The binder covers a face of the target built mostly from beta strands, with neighbouring loops and a short stretch of helix at its edge. Hydrophobic and charged side chains lie side by side on this surface. The target is a DUF4387 domain-containing protein from Bacillaceae, possibly one domain of it, and the binder is a nanobody of 124 residues. All structures and binding effects here are computational predictions, with no experimental measurement behind them.

Target sequence: MKTLKDYAYMLRSKNAGPFNLTFDIIFHNQESYLKVVNSYIISQDKIAELYGCDPEQVQIYEYEKVSSIKISIPRRYPSGDIHDTDVFGAQQHVPLMNLEI

Starting nanobody: QVQLVESGGGLVQAGGSLKVSCAASGRSFSSDFLAWFRQAPGKEREFVSGIDEDGSTQYADSVKGRFTISRDNTKNTVSLQMDSLKPEDTAVYYCAAINFDGEVGTSYDDIDYWGQGTQVTVSS

The predicted pose of the binder on its target:
Amino acid sequence: MKTLKDYAYMLRSKNAGPFNLTFDIIFHNQESYLKVVNSYIISQDKIAELYGCDPEQVQIYEYEKVSSIKISIPRRYPSGDIHDTDVFGAQQHVPLMNLEI
Amino acid sequence: QVQLVESGGGLVQAGGSLKVSCAASGRSFSSDFLAWFRQAPGKEREFVSGIDEDGSTQYADSVKGRFTISRDNTKNTVSLQMDSLKPEDTAVYYCAAINFDGEVGTSYDDIDYWGQGTQVTVSS
Repeated sequence: MKTLKDYAYMLRSKNAGPFNLTFDIIFHNQESYLKVVNSYIISQDKIAELYGCDPEQVQIYEYEKVSSIKISIPRRYPSGDIHDTDVFGAQQHVPLMNLEI
Repeated sequence: QVQLVESGGGLVQAGGSLKVSCAASGRSFSSDFLAWFRQAPGKEREFVSGIDEDGSTQYADSVKGRFTISRDNTKNTVSLQMDSLKPEDTAVYYCAAINFDGEVGTSYDDIDYWGQGTQVTVSS
């Protein structure tokens, strides 16, 4: 069984303003990038399923020349909200990296 | 306008060390993810190492523990110190600047600019 982490490195997850969380992914090489992209497993519906958000609010950006993908999702709670916990910032990419390809 | 120029390559024996550097110009790169890729003959270009604007680093598994990436934002440079070199590290090394925080589809400078590369040759 192969997962996203077999094809790519997670560069970071970060807050994009108070209402969004982004993931920046760089792939080992173009072959790995194309295999994952052409599997269509990284989709609005799948990301929304993983993170519990509206699929229409998931943004996926593909940077073929540098074999990279950026994913942006809405945060469940704005940055600084009483419900916002640091545990999500440090571990938020784990569901994505374990996504079966 | 935007330029990335690699330097510091050369011939070195296995087990030796070499430092490659990349000078970037045409805009500020302090918000960019700066990265090194390499391409060996007959192989596709592959990710080697990268460094984020906050200093966080990533290394390909094949170089982790042997290579060290660093950046100097006042000089718009990124460097890769390569220790314990192996013949399989022989490649042309390219630097890249990627602005993941920019609006997608409008970040042409981050995607379209690779230097000419610098040759690193490790003899056995």

Residues are numbered sequentially along each chain, not by an antibody scheme. Every edit is in the binder, and each design is made from and compared with the current lead, initially the starting nanobody.

## Design 1: Glu53

What happens when Glu53Leu removes a charge from CDR2? Computed binding goes down. The glutamate forms salt bridges with the target's Arg12 and Lys14, and with leucine the binder cannot be placed reliably. A hydrocarbon side chain probably suits this positive patch poorly.

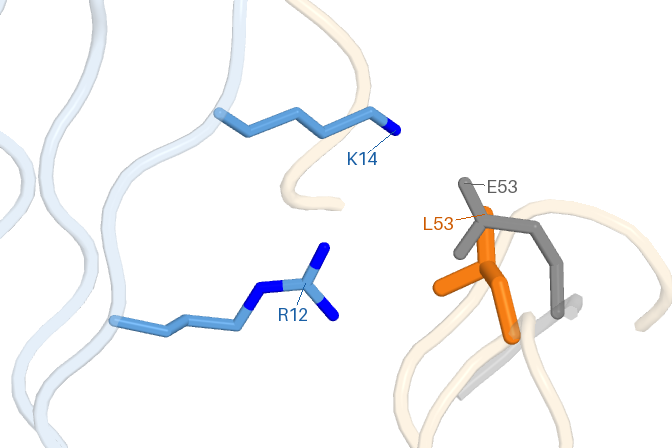
Glu53Leu beside Arg12 and Lys14, with the old side chain gray, the new one orange and target residues blue. In every panel, a dashed line is a polar contact in that particular model; some don't hold up in repeat predictions, and the text doesn't count them.

## Design 2: Ile111

How does Ile111Tyr fare in CDR3? It is predicted to be very harmful. Isoleucine rests against the target's Tyr63, whereas the tyrosine variant has no trustworthy bound arrangement. The larger, rigid ring may not fit there.

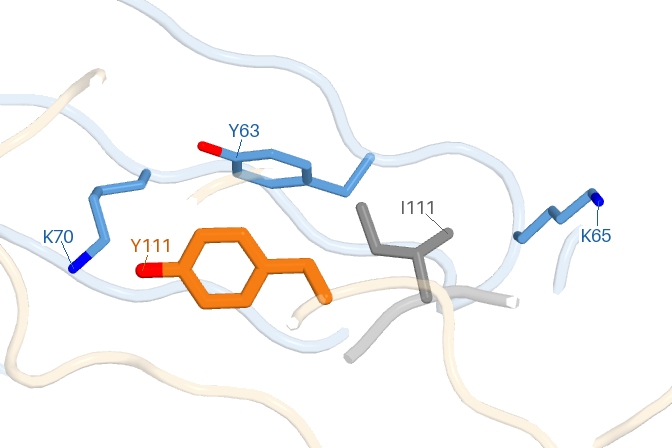
Ile111Tyr with the target's Tyr63, Lys65 and Lys70.

## Design 3: Asp112

What does Asp112Val do in CDR3? Computed binding goes up, and this design becomes the current lead. Aspartate forms a salt bridge with the target's Lys65. Valine instead lies against both Lys65 and Val66, and the binder's Phe100 gains contact with the target's Arg12. An exposed salt bridge competes with water, so nonpolar contact with a valine and the hydrocarbon stem of a lysine may be worth more.

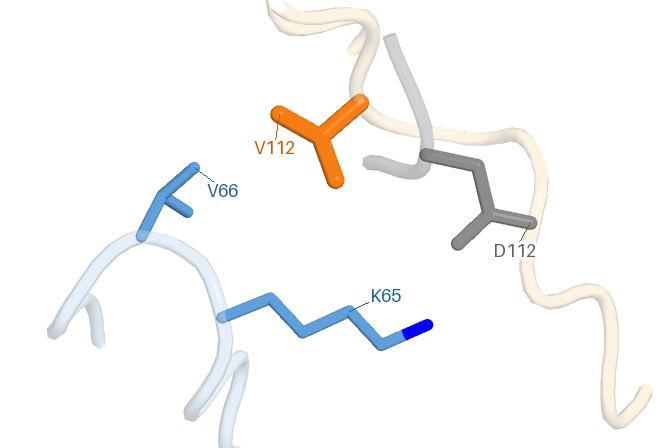
Asp112Val near the target's Lys65 and Val66, with the old binder laid onto the new pose.

## Design 4: Gln58

What follows from Gln58Phe in CDR2? The edit is predicted to be harmful. Glutamine touches the target's Tyr9 and Leu11 and hydrogen-bonds to the backbone of Met10, while phenylalanine only leans on Met10. The binder's Phe33 and Phe100 also lose Leu11, and its Phe37 moves from Ile26 to Val66. The ring appears to shift the wider interface.

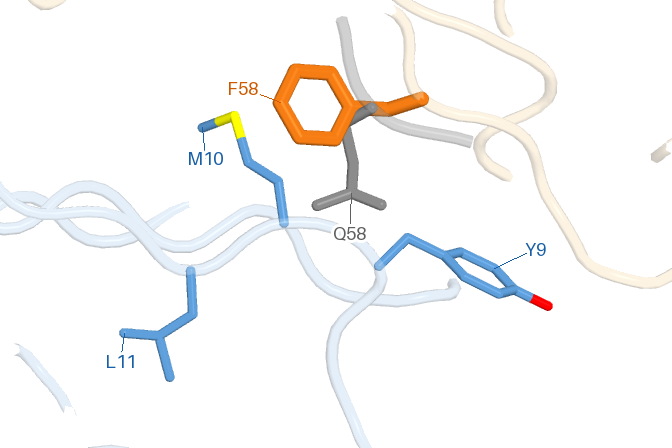
Gln58Phe with the target's Tyr9, Met10 and Leu11.

## Design 5: Phe33 and Val104

How do Phe33Val in CDR1 and Val104Thr in CDR3 work together? Computed binding goes down sharply. Position 33 trades the target's Leu11 for Met10, and position 104 loses its hold on the target's Tyr61. The binder's Phe37, Gln58 and Phe100 also lose contacts. With both edits made at once, neither can be singled out as the cause.

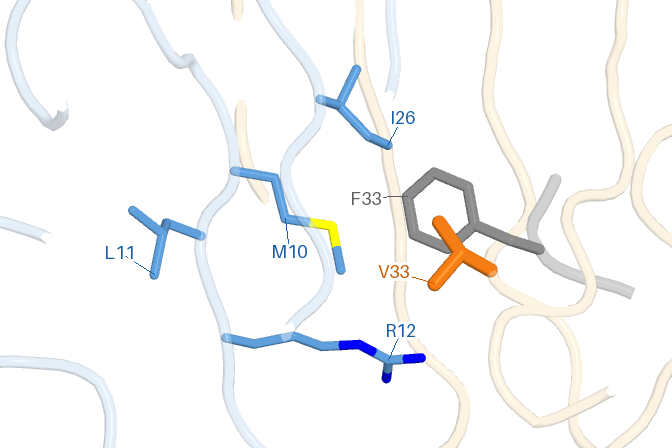
Phe33Val with the target's Met10, Leu11, Arg12 and Ile26.

## Design 6: Phe33

What is the effect of Phe33Trp? The prediction is strongly harmful. Phenylalanine sits against the target's Leu11, but tryptophan leaves the binder's position uncertain. Its double ring may be too bulky for the space.

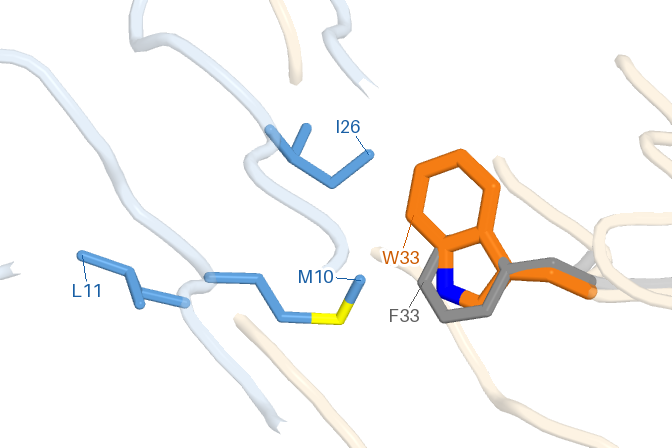
Phe33Trp beside the target's Met10, Leu11 and Ile26.

## Design 7: Phe100 and Ile111

What comes of pairing Phe100Ser with Ile111Val in CDR3? Computed binding goes down steeply, and no dependable complex emerges. In the current lead, Phe100 nestles among the target's Leu11, Arg12, Asp24, Tyr63 and Ser68, with a backbone hydrogen bond to Lys70, and Ile111 also meets Tyr63. Serine would leave much of that space empty, making it the likelier cause, although this pair cannot separate the edits.

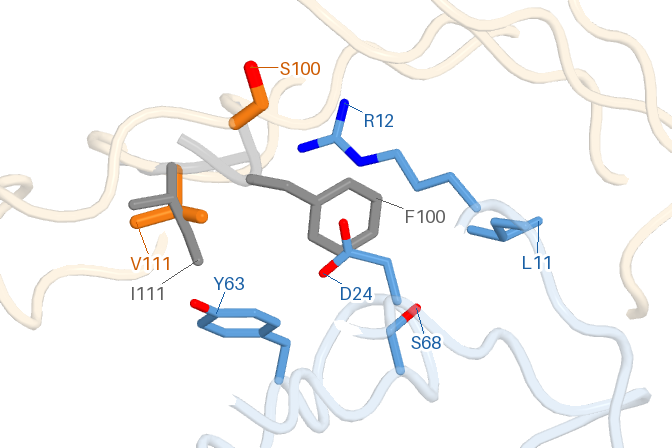
Phe100Ser and Ile111Val laid onto the earlier pose, near the target's Leu11, Arg12, Asp24, Tyr63 and Ser68.

## Design 8: Gln58

Where does Gln58Tyr take the design? Computed binding goes down. Like phenylalanine, tyrosine touches only the target's Met10, giving up Tyr9, Leu11 and the backbone hydrogen bond. The binder's Phe33 and Phe100 again leave Leu11. The repeated pattern suggests that an aromatic ring here unsettles its neighbours, with or without a hydroxyl.

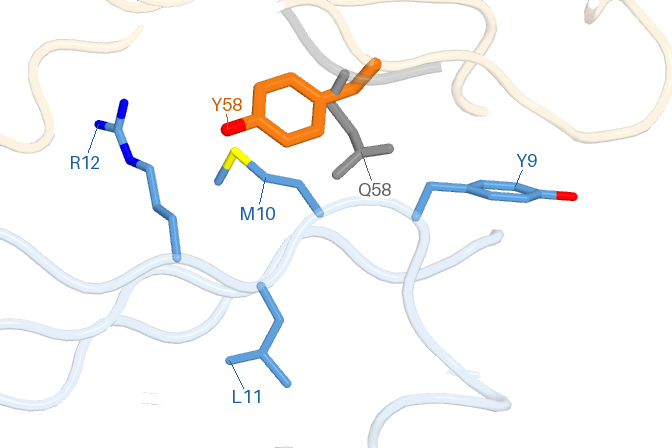
Gln58Tyr with the target's Tyr9, Met10, Leu11 and Arg12.

## Design 9: Phe33 and Gln58

What if Phe33Tyr is combined with Gln58Leu? The pair is predicted to be harmless, with no clear gain, and is not kept. Tyrosine retains the target's Leu11, and leucine retains Tyr9 and Leu11 without the hydrogen bond to Met10. The binder's Tyr108 gains a hydrogen bond to the backbone of the target's Glu62. At position 58, fit seems to matter more than hydrogen bonding, though the other changes could mask a cost.

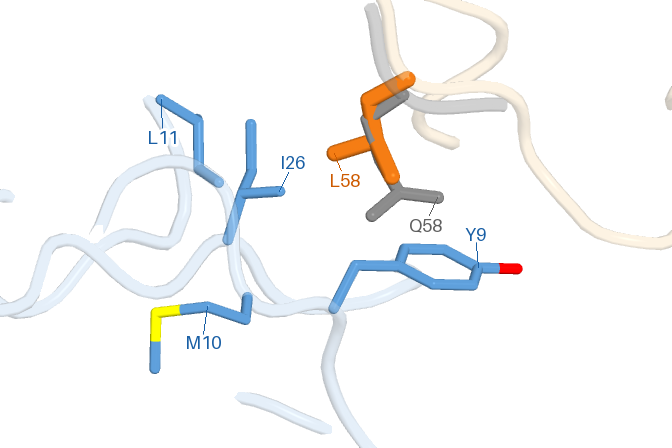
Gln58Leu with the target's Tyr9, Met10, Leu11 and Ile26.

## Design 10: Val104

What changes with Val104Gly? Computed binding stays about level, and the current lead stands. Valine touches the target's Tyr61, while glycine makes no lasting contact, so this interaction seems to contribute little. Its loss alone is therefore unlikely to explain design 5.

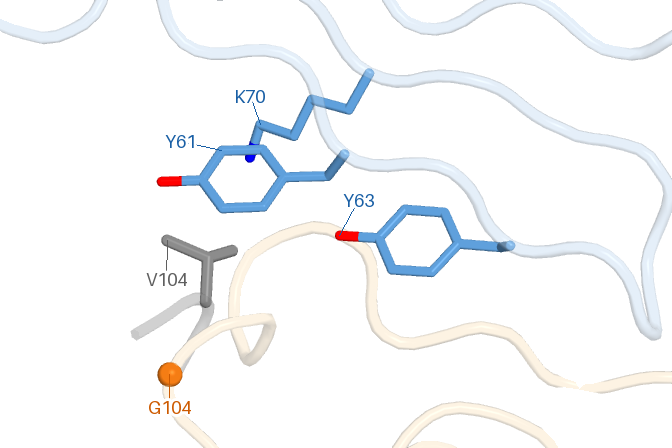
Val104Gly near the target's Tyr61, Tyr63 and Lys70.

## Design 11: Phe33

How is Phe33Lys received? It is predicted to be severely harmful, leaving no credible bound position. A positive charge replaces the ring that met the target's hydrophobic Leu11. The cost of burying that charge, perhaps with repulsion from the target's Arg12 and Lys14, could explain the result.

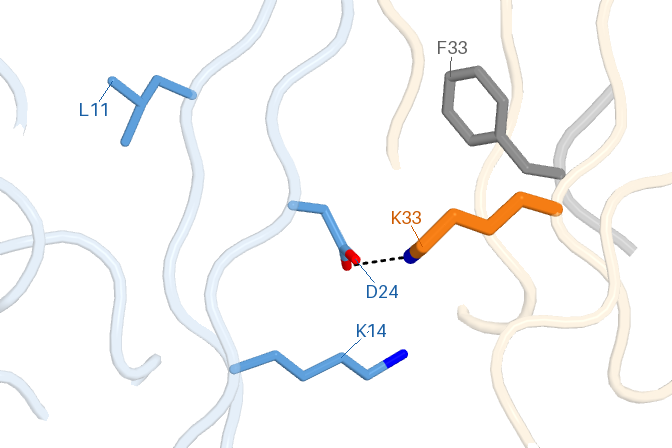
Phe33Lys with the target's Leu11, Lys14 and Asp24.

## Design 12: Phe100

What does Phe100His bring? Computed binding goes down a long way, and the model cannot settle on a complex. Histidine keeps a ring, but a smaller and more polar one. Together with design 7, this suggests that the site between the target's Leu11 and Tyr63 needs a large nonpolar side chain.

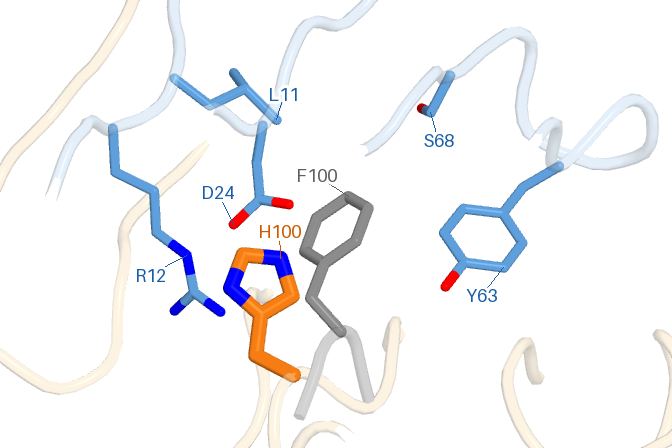
Phe100His laid onto the earlier pose, among the target's Leu11, Arg12, Asp24, Tyr63 and Ser68.

## Design 13: Glu53

How does Glu53Asp compare? The edit is predicted to be harmless, though it offers no advantage and is not adopted. The shorter aspartate makes no steady salt bridge with the target's Arg12 or Lys14. Since leucine lowered computed binding, a negative or at least polar group near this patch may matter more than direct pairing.

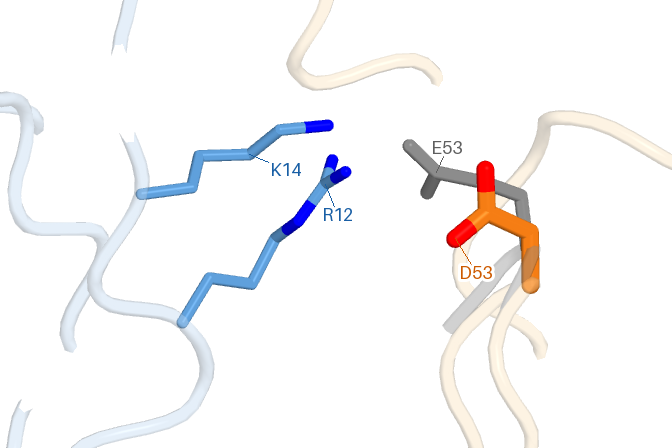
Glu53Asp beside the target's Arg12 and Lys14.

## Design 14: Ile98 and Asp109

What do Ile98Gly and Asp109Tyr do in CDR3? Together they are predicted to be highly harmful, and the binder's placement becomes unreliable. In the current lead, Ile98 lies against the target's Val66 and Asp109 grazes Lys65. Lost hydrophobic contact, a looser loop or a lost negative charge could each contribute.

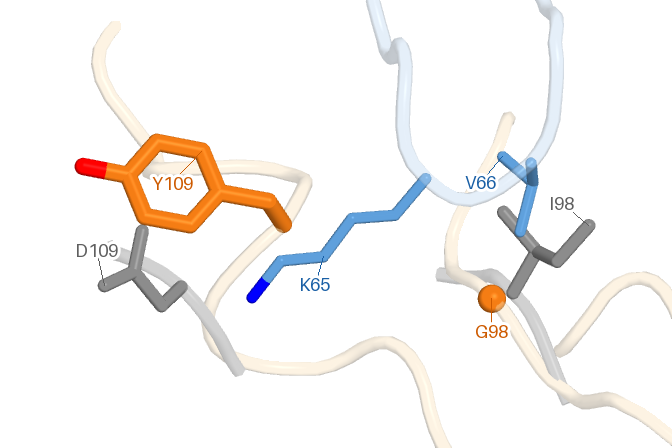
Ile98Gly and Asp109Tyr laid onto the earlier pose, near the target's Lys65 and Val66.

## Design 15: Gln58

What is the outcome of Gln58Arg? Computed binding goes down markedly. No convincing arrangement replaces glutamine's contacts with the target's Tyr9, Met10 and Leu11. Arginine is long and charged, and its result agrees with the two aromatic edits in suggesting limited room here.

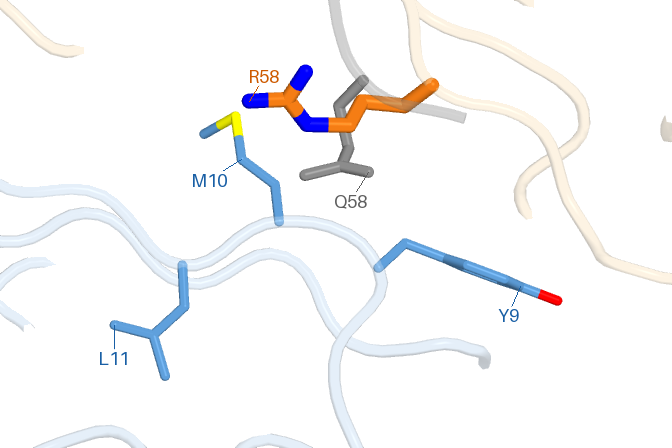
Gln58Arg with the target's Tyr9, Met10 and Leu11.

## Design 16: Phe33 and Ile111

How do Phe33Leu and Ile111Val fare as a pair? They are predicted to be harmful. Val111 still reaches the target's Tyr63, but Leu33 leaves Leu11 and only brushes Met10 and Ile26. The binder's Phe37 loses Ile26, Phe100 loses Leu11, and Gln58 loses its hydrogen bond to Met10. The disturbance centres near position 33, although neither edit is tested alone.

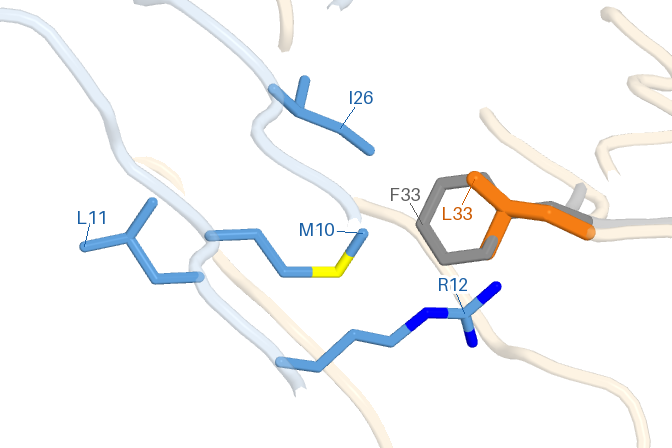
Phe33Leu with the target's Met10, Leu11, Arg12 and Ile26.

## Design 17: Thr106 and Tyr108

What results from Thr106Gly and Tyr108Gly in CDR3? Computed binding goes up, and both edits join Val112 in the current lead. Neither original side chain holds the target steadily. Afterwards Gly108 just skims the target's Lys65, and the binder's Trp114 loses Val66. These contacts do not explain the gain. The glycines may let the loop settle more comfortably, but neither can be credited separately.

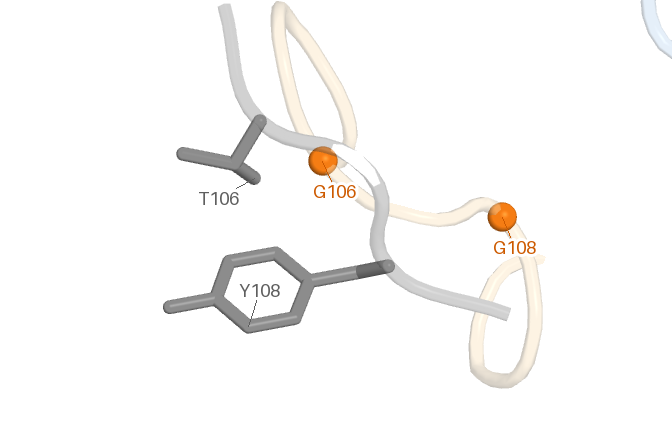
Thr106Gly and Tyr108Gly, with no target residue close enough to be drawn.

## Design 18: Tyr59 and Gly105

What about Tyr59Val in CDR2 with Gly105Ala in CDR3? Computed binding is essentially unchanged, so neither edit is carried forward. Position 59 grazes the target's Tyr9 either way, and position 105 loses a faint contact with Tyr61. The binder's Val104 also leaves Tyr61, and its Asp109 loses a salt bridge with Lys65. These interactions appear to be dispensable here.

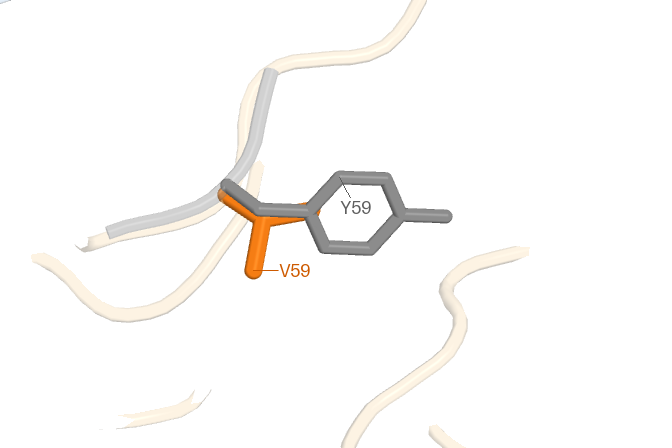
Tyr59Val, with no target residue close enough to be drawn.

## Design 19: Phe33

What does Phe33Val do on its own? It is predicted to be helpful, and the design becomes the current lead. Valine keeps the target's Leu11 and adds Arg12. The binder's Asp52 also gains contact with Arg12 and Glu44 hydrogen-bonds to Asn29, while Gln58 loses Leu11. An unfavorable approach between the binder's Asp101 and the target's Asp24 disappears.

The compact side chain may let these surfaces seat better. Design 5 contained the same edit, but with Thr104 and without the two glycines, so its effect seems to depend on the surrounding sequence.

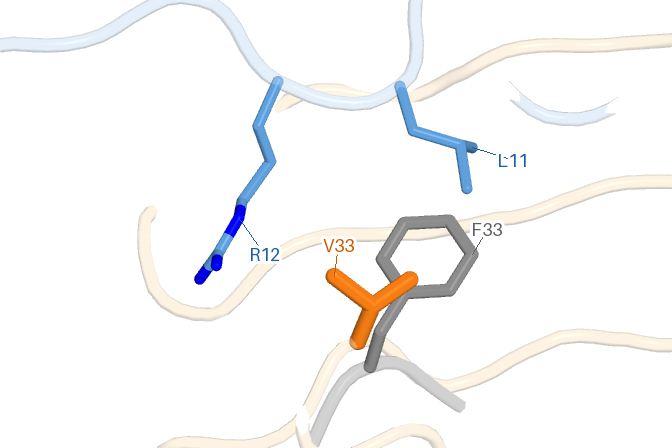
Phe33Val beside the target's Leu11 and Arg12.

## What this target wants

The best design overall is design 19, which carries Phe33Val, Thr106Gly, Tyr108Gly and Asp112Val. Its computed binding is far above that of the starting nanobody, and its interface is modelled with confidence.

Final nanobody: QVQLVESGGGLVQAGGSLKVSCAASGRSFSSDVLAWFRQAPGKEREFVSGIDEDGSTQYADSVKGRFTISRDNTKNTVSLQMDSLKPEDTAVYYCAAINFDGEVGGSGDDIVYWGQGTQVTVSS

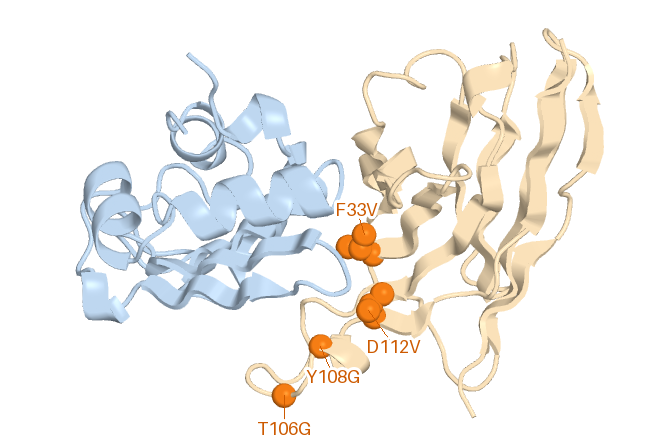
The whole final complex, with the target pale blue, the binder pale orange and side chains that differ from the start as orange spheres.

The predictions favor a hydrophobic centre, with the binder's Phe100 between the target's Leu11 and Tyr63, Ile111 against Tyr63, and Ile98 and Val112 against Val66. The binder's framework residues Phe37, Phe47 and Trp114 extend this surface over the target's Tyr9, Ile26 and Val66, though none was edited.

Near the target's Leu11, the predictions favor a careful fit. Binder position 33 does best with valine in the final setting, while phenylalanine and apparently tyrosine also serve. Position 58 suits glutamine or, apparently, leucine. An acidic residue is favored at binder position 53, facing the target's Arg12 and Lys14, and the glycine pair at 106 and 108 is favored in CDR3.

The binder edits to avoid, on these predictions, are tryptophan or lysine at 33, leucine at 53, phenylalanine, tyrosine or arginine at 58, smaller polar residues at 100, and tyrosine at 111.